Researcher: The target is a VRR-NUC domain containing protein from an uncultured Caudovirales phage: MLESSFATQIEHLLDLFGWRWCHYQPAIRQSGTWATPLKGSRGLPDYTATRDGRLVFAEIKGDNGRLSRDQKDWLDLLENTAAEVYVWYPYDLERVKETLR

The starting nanobody, numbered sequentially along its chain, is: QVQLQESGGGLVQAGGSLRLSCAASGSVDSIIVAGWYRQAPGKQRELVAVIFSDFISYADSVKGRFTISRDNAKNTVYLQMDSLRPEDTAVYYCNALVSGEYLGVYWGQGTQVTVSS

A model of the two together, with the target as the first chain:
């Protein structure tokens, strides 16, 4: 399954289960406002969501997707915060439903 | 080096208010993700509130009574605690992902909040 097709399913689940969410796309802002070492937010998880005392960061991958070094580093940092951190592949869909329900 | 320092704890009567602060000092560019936790005697530490950008979330037990906020200019995160109850008695800790020369996740030492009935 393509990452974009899976991402669409995740977005539908986020809506269905009442999450406030955004799709954070890594981008260098025109002003260059992102601080070093975050340099254009490379590797930051694609999705941020909140509901009922939870803050979730989720990285979405297609069937053959792999984490980059920057993505792994971000996930490791975020896992030590108050946020929940996930990497989801299409085969995780039932687990995603349980996590987001 | 980076340090998080909590302040603002103390003794207060039920129904009262306190404002906790968590200041990041040292080589700090910004606070990225910050959270407040609490641990009462004999209990597991629990998340109270978390903030990332415009995303804020609260534990059900404090929703409507506590407000997390931040002052980016001071690299400080706040927890305004209103309508305090004896069950809010705990040591409150802040935790934050801080950017700068020493990018990392840091914990404060904690501040005691005691709510008398």
């Amino acid at each position: 399954m393509l990452e974009s097709s899976f991402a669409t399913q995740i977005e539908h689940l986020l809506d269905l289960f009442g999450w406030r969410w955004c799709h954070y796309q890594p981008a260098i802002r025109q002003s260059g406002t992102w601080a070093t070492p975050l340099k254009g937010s490379r590797g930051l998880p694609d999705y941020t969501a909140t509901r009922d005392g939870r803050l979730v960061f989720a990285e979405i991958k297609g069937d053959n997707g792999r984490l980059s070094r920057d993505q792994k580093d971000w996930l490791d940092l975020l896992e030590n915060t108050a946020a929940e951190v996930y990497v989801w592949y299409p085969y995780d869909l039932e687990r995603v439903k349980e996590t987001l329900r | 080096q980076v340090q998080l320092q909590e302040s603002g704890g103390g003794l207060v009567q039920a129904g009262g208010s306190l404002r906790l602060s968590c200041a990041a000092s040292g080589s700090v560019d910004s606070i990225i993700v910050a959270g407040w936790y609490r641990q009462a005697p004999g209990k597991q530490r629990e998340l109270v509130a978390v903030i990332f950008s415009d995303f804020i979330s609260y534990a059900d037990s404090v929703k409507g009574r506590f407000t997390i906020s931040r002052d980016n200019a001071k690299n400080t995160v706040y927890l305004q605690m209103d309508s305090l109850r004896p069950e809010d008695t705990a040591v409150y800790y802040c935790n934050a992902l801080v950017s700068g020369e020493y990018l990392g996740v840091y914990w404060g030492q904690g501040t005691q909040v005691t709510v008398s009935s």

Modeller: All structures and binding outcomes here are computed rather than measured, with designs compared by a model's score for the interface.

Researcher: What does D54P+S57T do?

Modeller: It gives a predicted loss. Proline lacks a backbone NH, and the binder's backbone hydrogen bond to target R20 disappears. Threonine keeps serine's bond to target G53 but loses the bond to R54 and the packing against T50. Either CDR2 swap could be responsible.

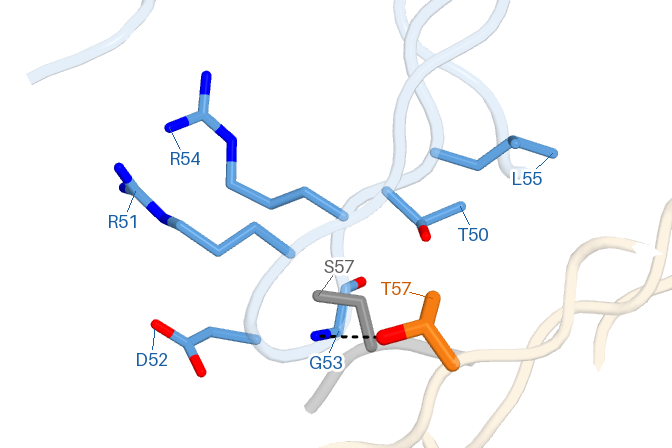
S57T is shown with the old side chain gray, the new one orange and target residues T50 to L55 blue. Throughout, dashed lines are the polar contacts of just the one model drawn; the text counts only contacts that most of the models share.

Researcher: And F52N?

Modeller: That is a far poorer predicted binder. F52 in CDR2 rests against target T48, L55 and F57, a largely hydrophobic patch of strands. A small polar amide probably suits it badly, though the variant has no reliable pose to inspect.

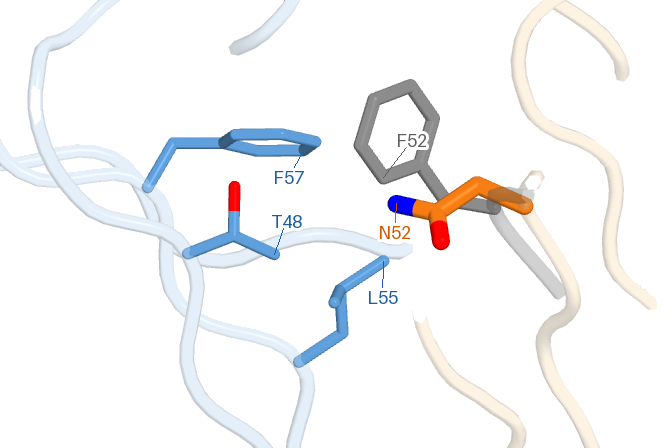
F52N is laid onto the earlier design's pose beside target T48, L55 and F57.

Researcher: How does D54P+L103P fare?

Modeller: It is far inferior by the score. Binder D54 bonds to target R20, while L103 in CDR3 meets L77 on a target helix. The new contacts are uncertain, but the prolines may distort their loops.

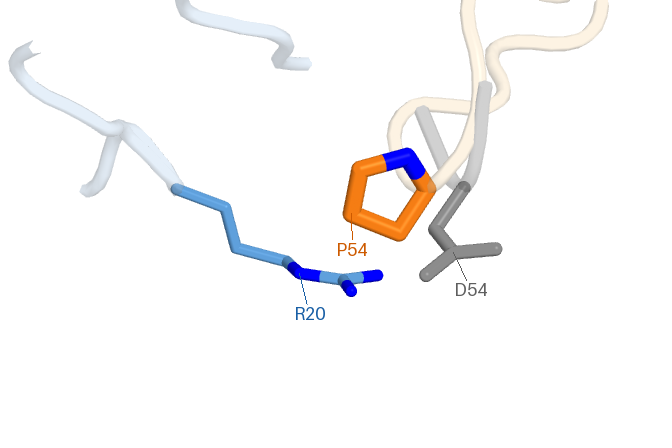
D54P is shown with target R20.

Researcher: What about F55Y?

Modeller: The predicted effect is strongly negative. F55 in CDR2 nestles among target R20, W21, C22, T48 and T50. Tyrosine adds only a hydroxyl, yet the binder can no longer be placed reliably, suggesting the site tolerates little extra length or polarity.

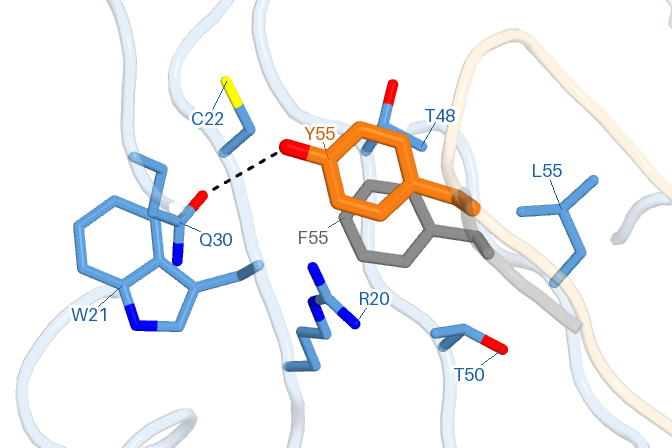
F55Y is shown among target R20, W21, C22, T48 and T50.

Researcher: And L97H+L103V?

Modeller: A large predicted loss. Both CDR3 leucines lie against target L77. Histidine is more polar and valine shorter, so either might weaken that hydrophobic contact, but the pose is too uncertain to tell.

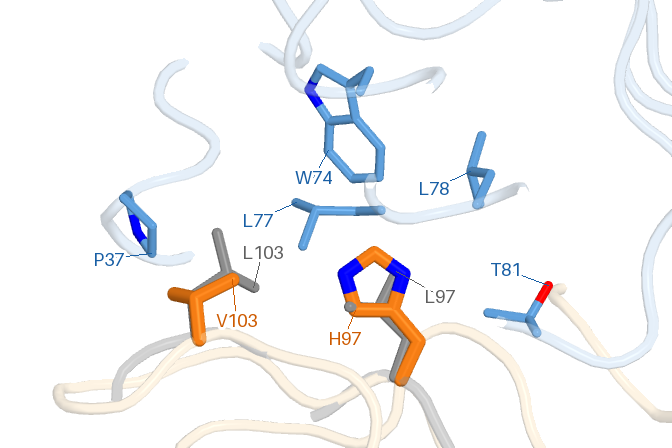
L97H+L103V is laid onto the earlier design's pose near target W74, L77, L78 and T81.

Researcher: What comes of D54W+S57T?

Modeller: It is a poorer predicted binder. Tryptophan trades the backbone bond to target R20 for packing against C22, and threonine again loses the T50 contact and R54 bond. The pose shifts, and binder F55 also parts from target R20.

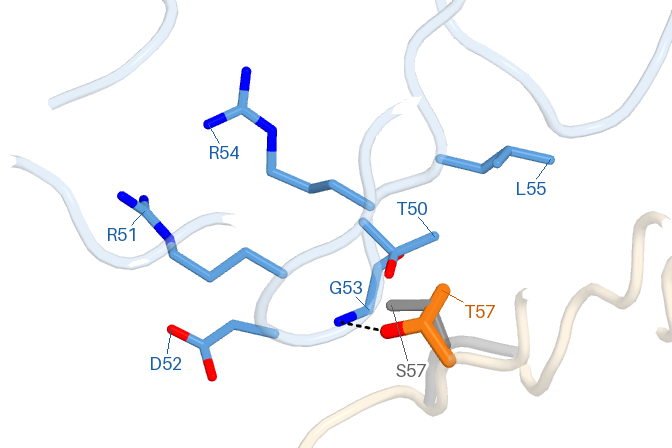
S57T is shown beside target T50, G53 and R54.

Researcher: And D54P+S57A?

Modeller: The predicted effect is about neutral, so the starting design remains the running best. Proline only grazes target R20, and alanine rests against G53 and R54 without serine's hydrogen bonds. The bonds at these two positions therefore seem dispensable here.

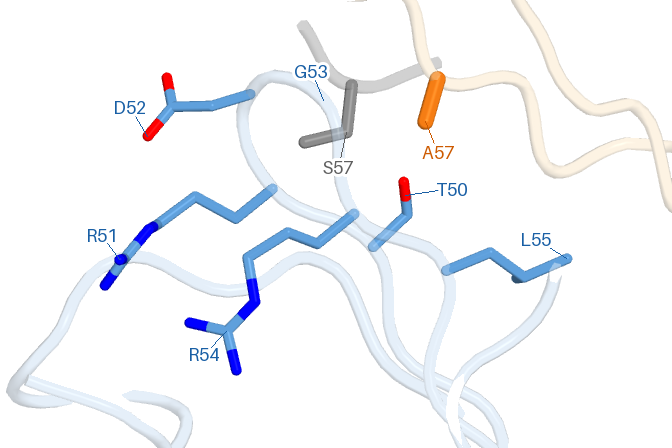
S57A is shown beside target T50, G53 and R54.

Researcher: What does F52L do?

Modeller: It brings a large predicted loss. Leucine still reaches target L55 and F57, but exchanges T48 for W34. Hydrophobicity alone seems insufficient, and the flat aromatic ring may matter.

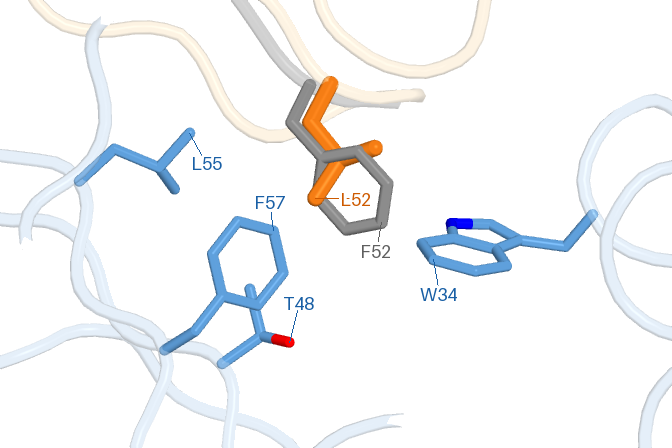
F52L is shown with target W34, T48, L55 and F57.

Researcher: How about V33L+S57T?

Modeller: It is superior by the score and becomes the running best. In CDR1, leucine keeps valine's contacts with target F57 and T81 and also reaches L55. Threonine loses the bond to target R54 but this time holds on to T50. Fuller hydrophobic packing is a plausible cause, though neither swap is isolated.

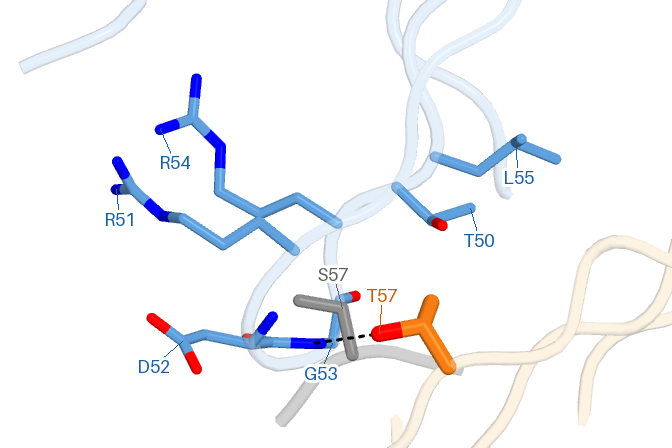
S57T is shown against target residues T50 to L55.

Researcher: What happens on adding Y58V?

Modeller: A predicted gain, so it joins the running best. This CDR2 position keeps its backbone bond to target G53. Elsewhere, binder D29 gains a bond to the backbone of target S31, while binder I32 and F52 meet target I28 and P26, respectively. The smaller side chain may let the binder settle against that loop, although the local contact doesn't explain how.

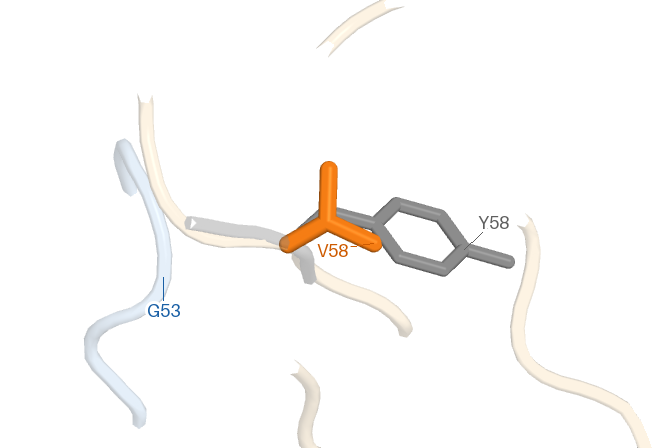
Y58V is shown with target G53.

Researcher: And F55Y+L103S?

Modeller: That is far inferior by the score, with no dependable pose. Tyrosine again replaces the ring beside target W21 and C22, and serine replaces a leucine lying against target W74 and L77. F55Y was costly alone, so serine's share is unknown.

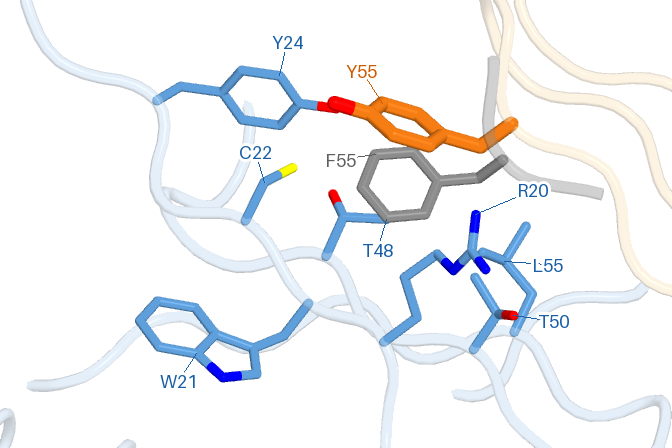
F55Y is shown with target R20, W21, C22, T48 and T50.

Researcher: What about L33W+G35Y?

Modeller: The predicted effect is strongly negative. In CDR1, L33 fits against target L55, F57 and T81, while G35 just brushes target A82. Two bulky rings may overcrowd this space, though their placement is uncertain.

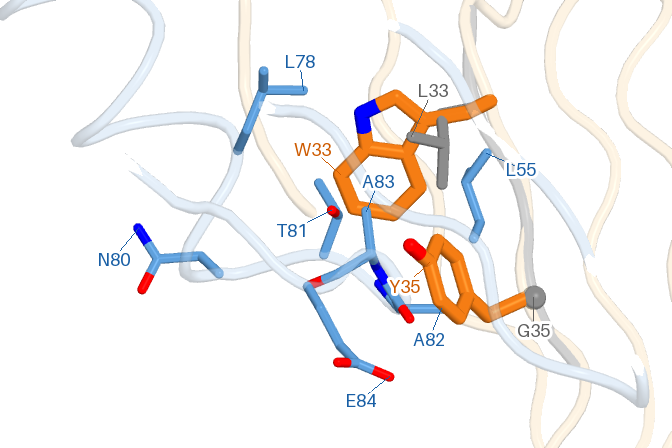
L33W+G35Y is laid onto the earlier design's pose near target L55, T81 and A82.

Researcher: How does F52M fare?

Modeller: It is a much poorer predicted binder. Methionine retains target F57 but loses P26 and T48, and binder D29, I32 and S53 lose their contacts with target S31, I28 and P26. A flexible chain apparently cannot stand in for the ring.

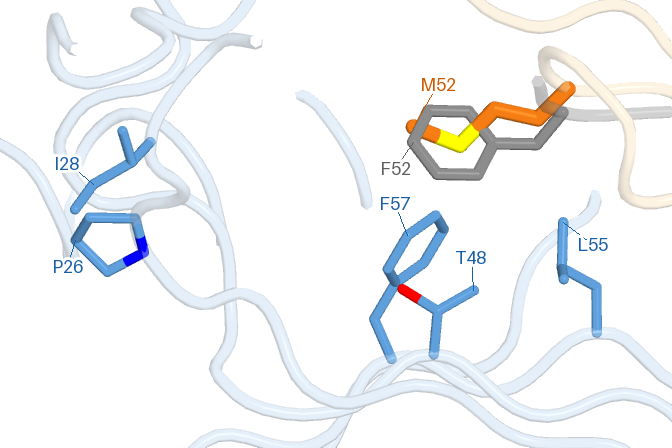
F52M is shown with target P26, I28, T48, L55 and F57.

Researcher: And L33V+T57S?

Modeller: Restoring those starting residues gives a predicted loss. Valine no longer reaches target L55, and serine bonds to the backbone of target R54 instead of D52. Binder S99 loses its bond to target R29, although binder F52 and L97 pick up target L55 and T81. This supports keeping the L33 and T57 pair, without separating their effects.

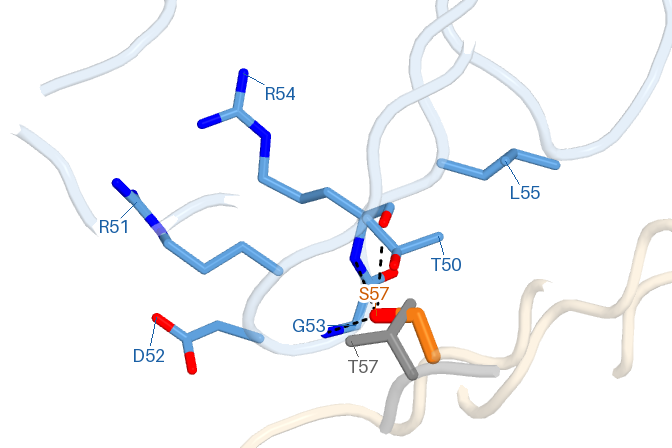
T57S is shown beside target T50, D52, G53 and R54.

Researcher: What does N95V do?

Modeller: It is far inferior by the score. N95 in CDR3 only skims target N80, T81 and A82, and valine only skims N80, yet the pose moves. Binder Y37, F52 and L97 gain contacts, while D29, I32 and L33 lose theirs with target S31, I28 and L55. Asparagine may help orient the binder, since its direct contacts explain little.

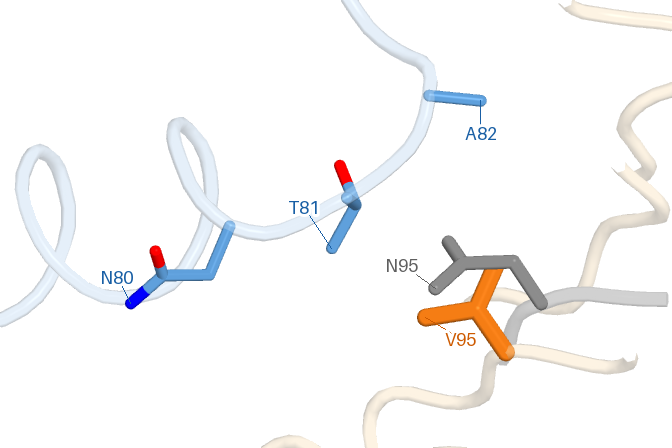
N95V is shown with target N80, T81 and A82.

Researcher: How about S53I?

Modeller: The predicted effect is negative. Serine in CDR2 sits against target P26, whereas isoleucine meets W34. Binder D29, I32 and F52 lose their hold on target S31, I28 and P26, so the added bulk may disturb the fit along that loop.

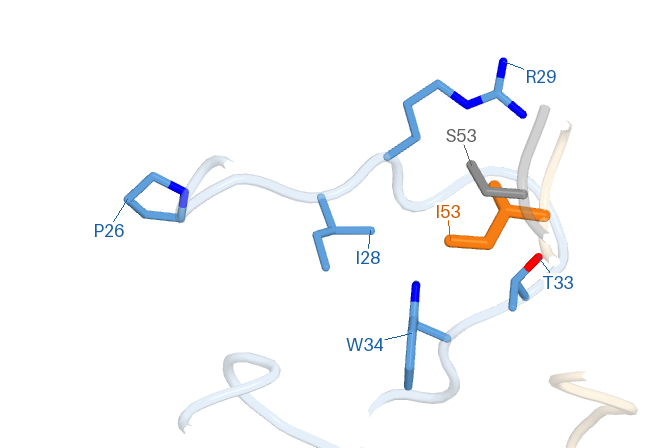
S53I is shown near target P26, I28 and W34.

Researcher: And L33N?

Modeller: A large predicted loss, and no trustworthy pose emerges. Asparagine is close to leucine in size, but its polar amide is probably a poor partner for target L55 and F57.

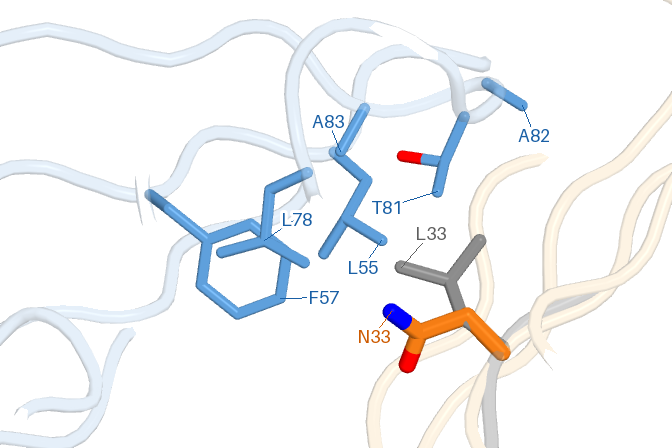
L33N is laid onto the earlier design's pose near target L55, F57 and T81.

Researcher: Which design is best overall?

Modeller: The one carrying V33L+S57T+Y58V, a far better predicted binder than the start: QVQLQESGGGLVQAGGSLRLSCAASGSVDSIILAGWYRQAPGKQRELVAVIFSDFITVADSVKGRFTISRDNAKNTVYLQMDSLRPEDTAVYYCNALVSGEYLGVYWGQGTQVTVSS

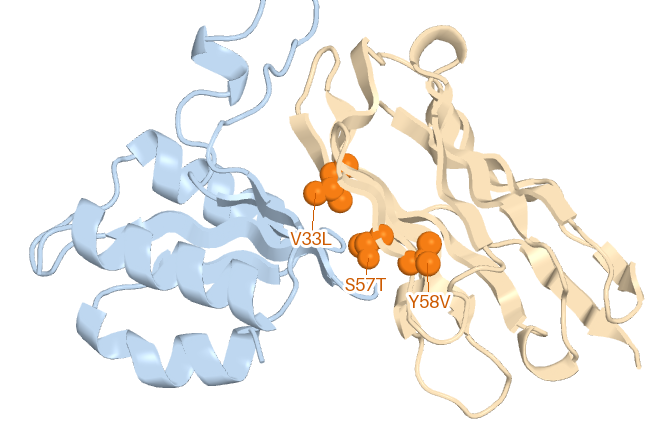
The final complex shows the target in pale blue and the binder in pale orange, with side chains that differ from the start as orange spheres.

Researcher: So what does this target want from a binder?

Modeller: The predictions favor closely fitted hydrophobic side chains on the target's strands: binder F52 against target T48 and F57, binder F55 around target W21 and C22, and binder L33, alongside T57, reaching target L55 and F57. They also favor a small serine at binder position 53, valine over tyrosine at 58, and asparagine over valine at 95. The CDR3 leucines at 97 and 103 seem worth keeping near the target helix, though that evidence comes from paired swaps.

They argue against giving up the ring at 52, adding a hydroxyl at 55, making 33 polar, or placing large rings at 33 and 35 together. Overall, nonpolar fit appears to count for more than the hydrogen bonds from binder positions 54 and 57.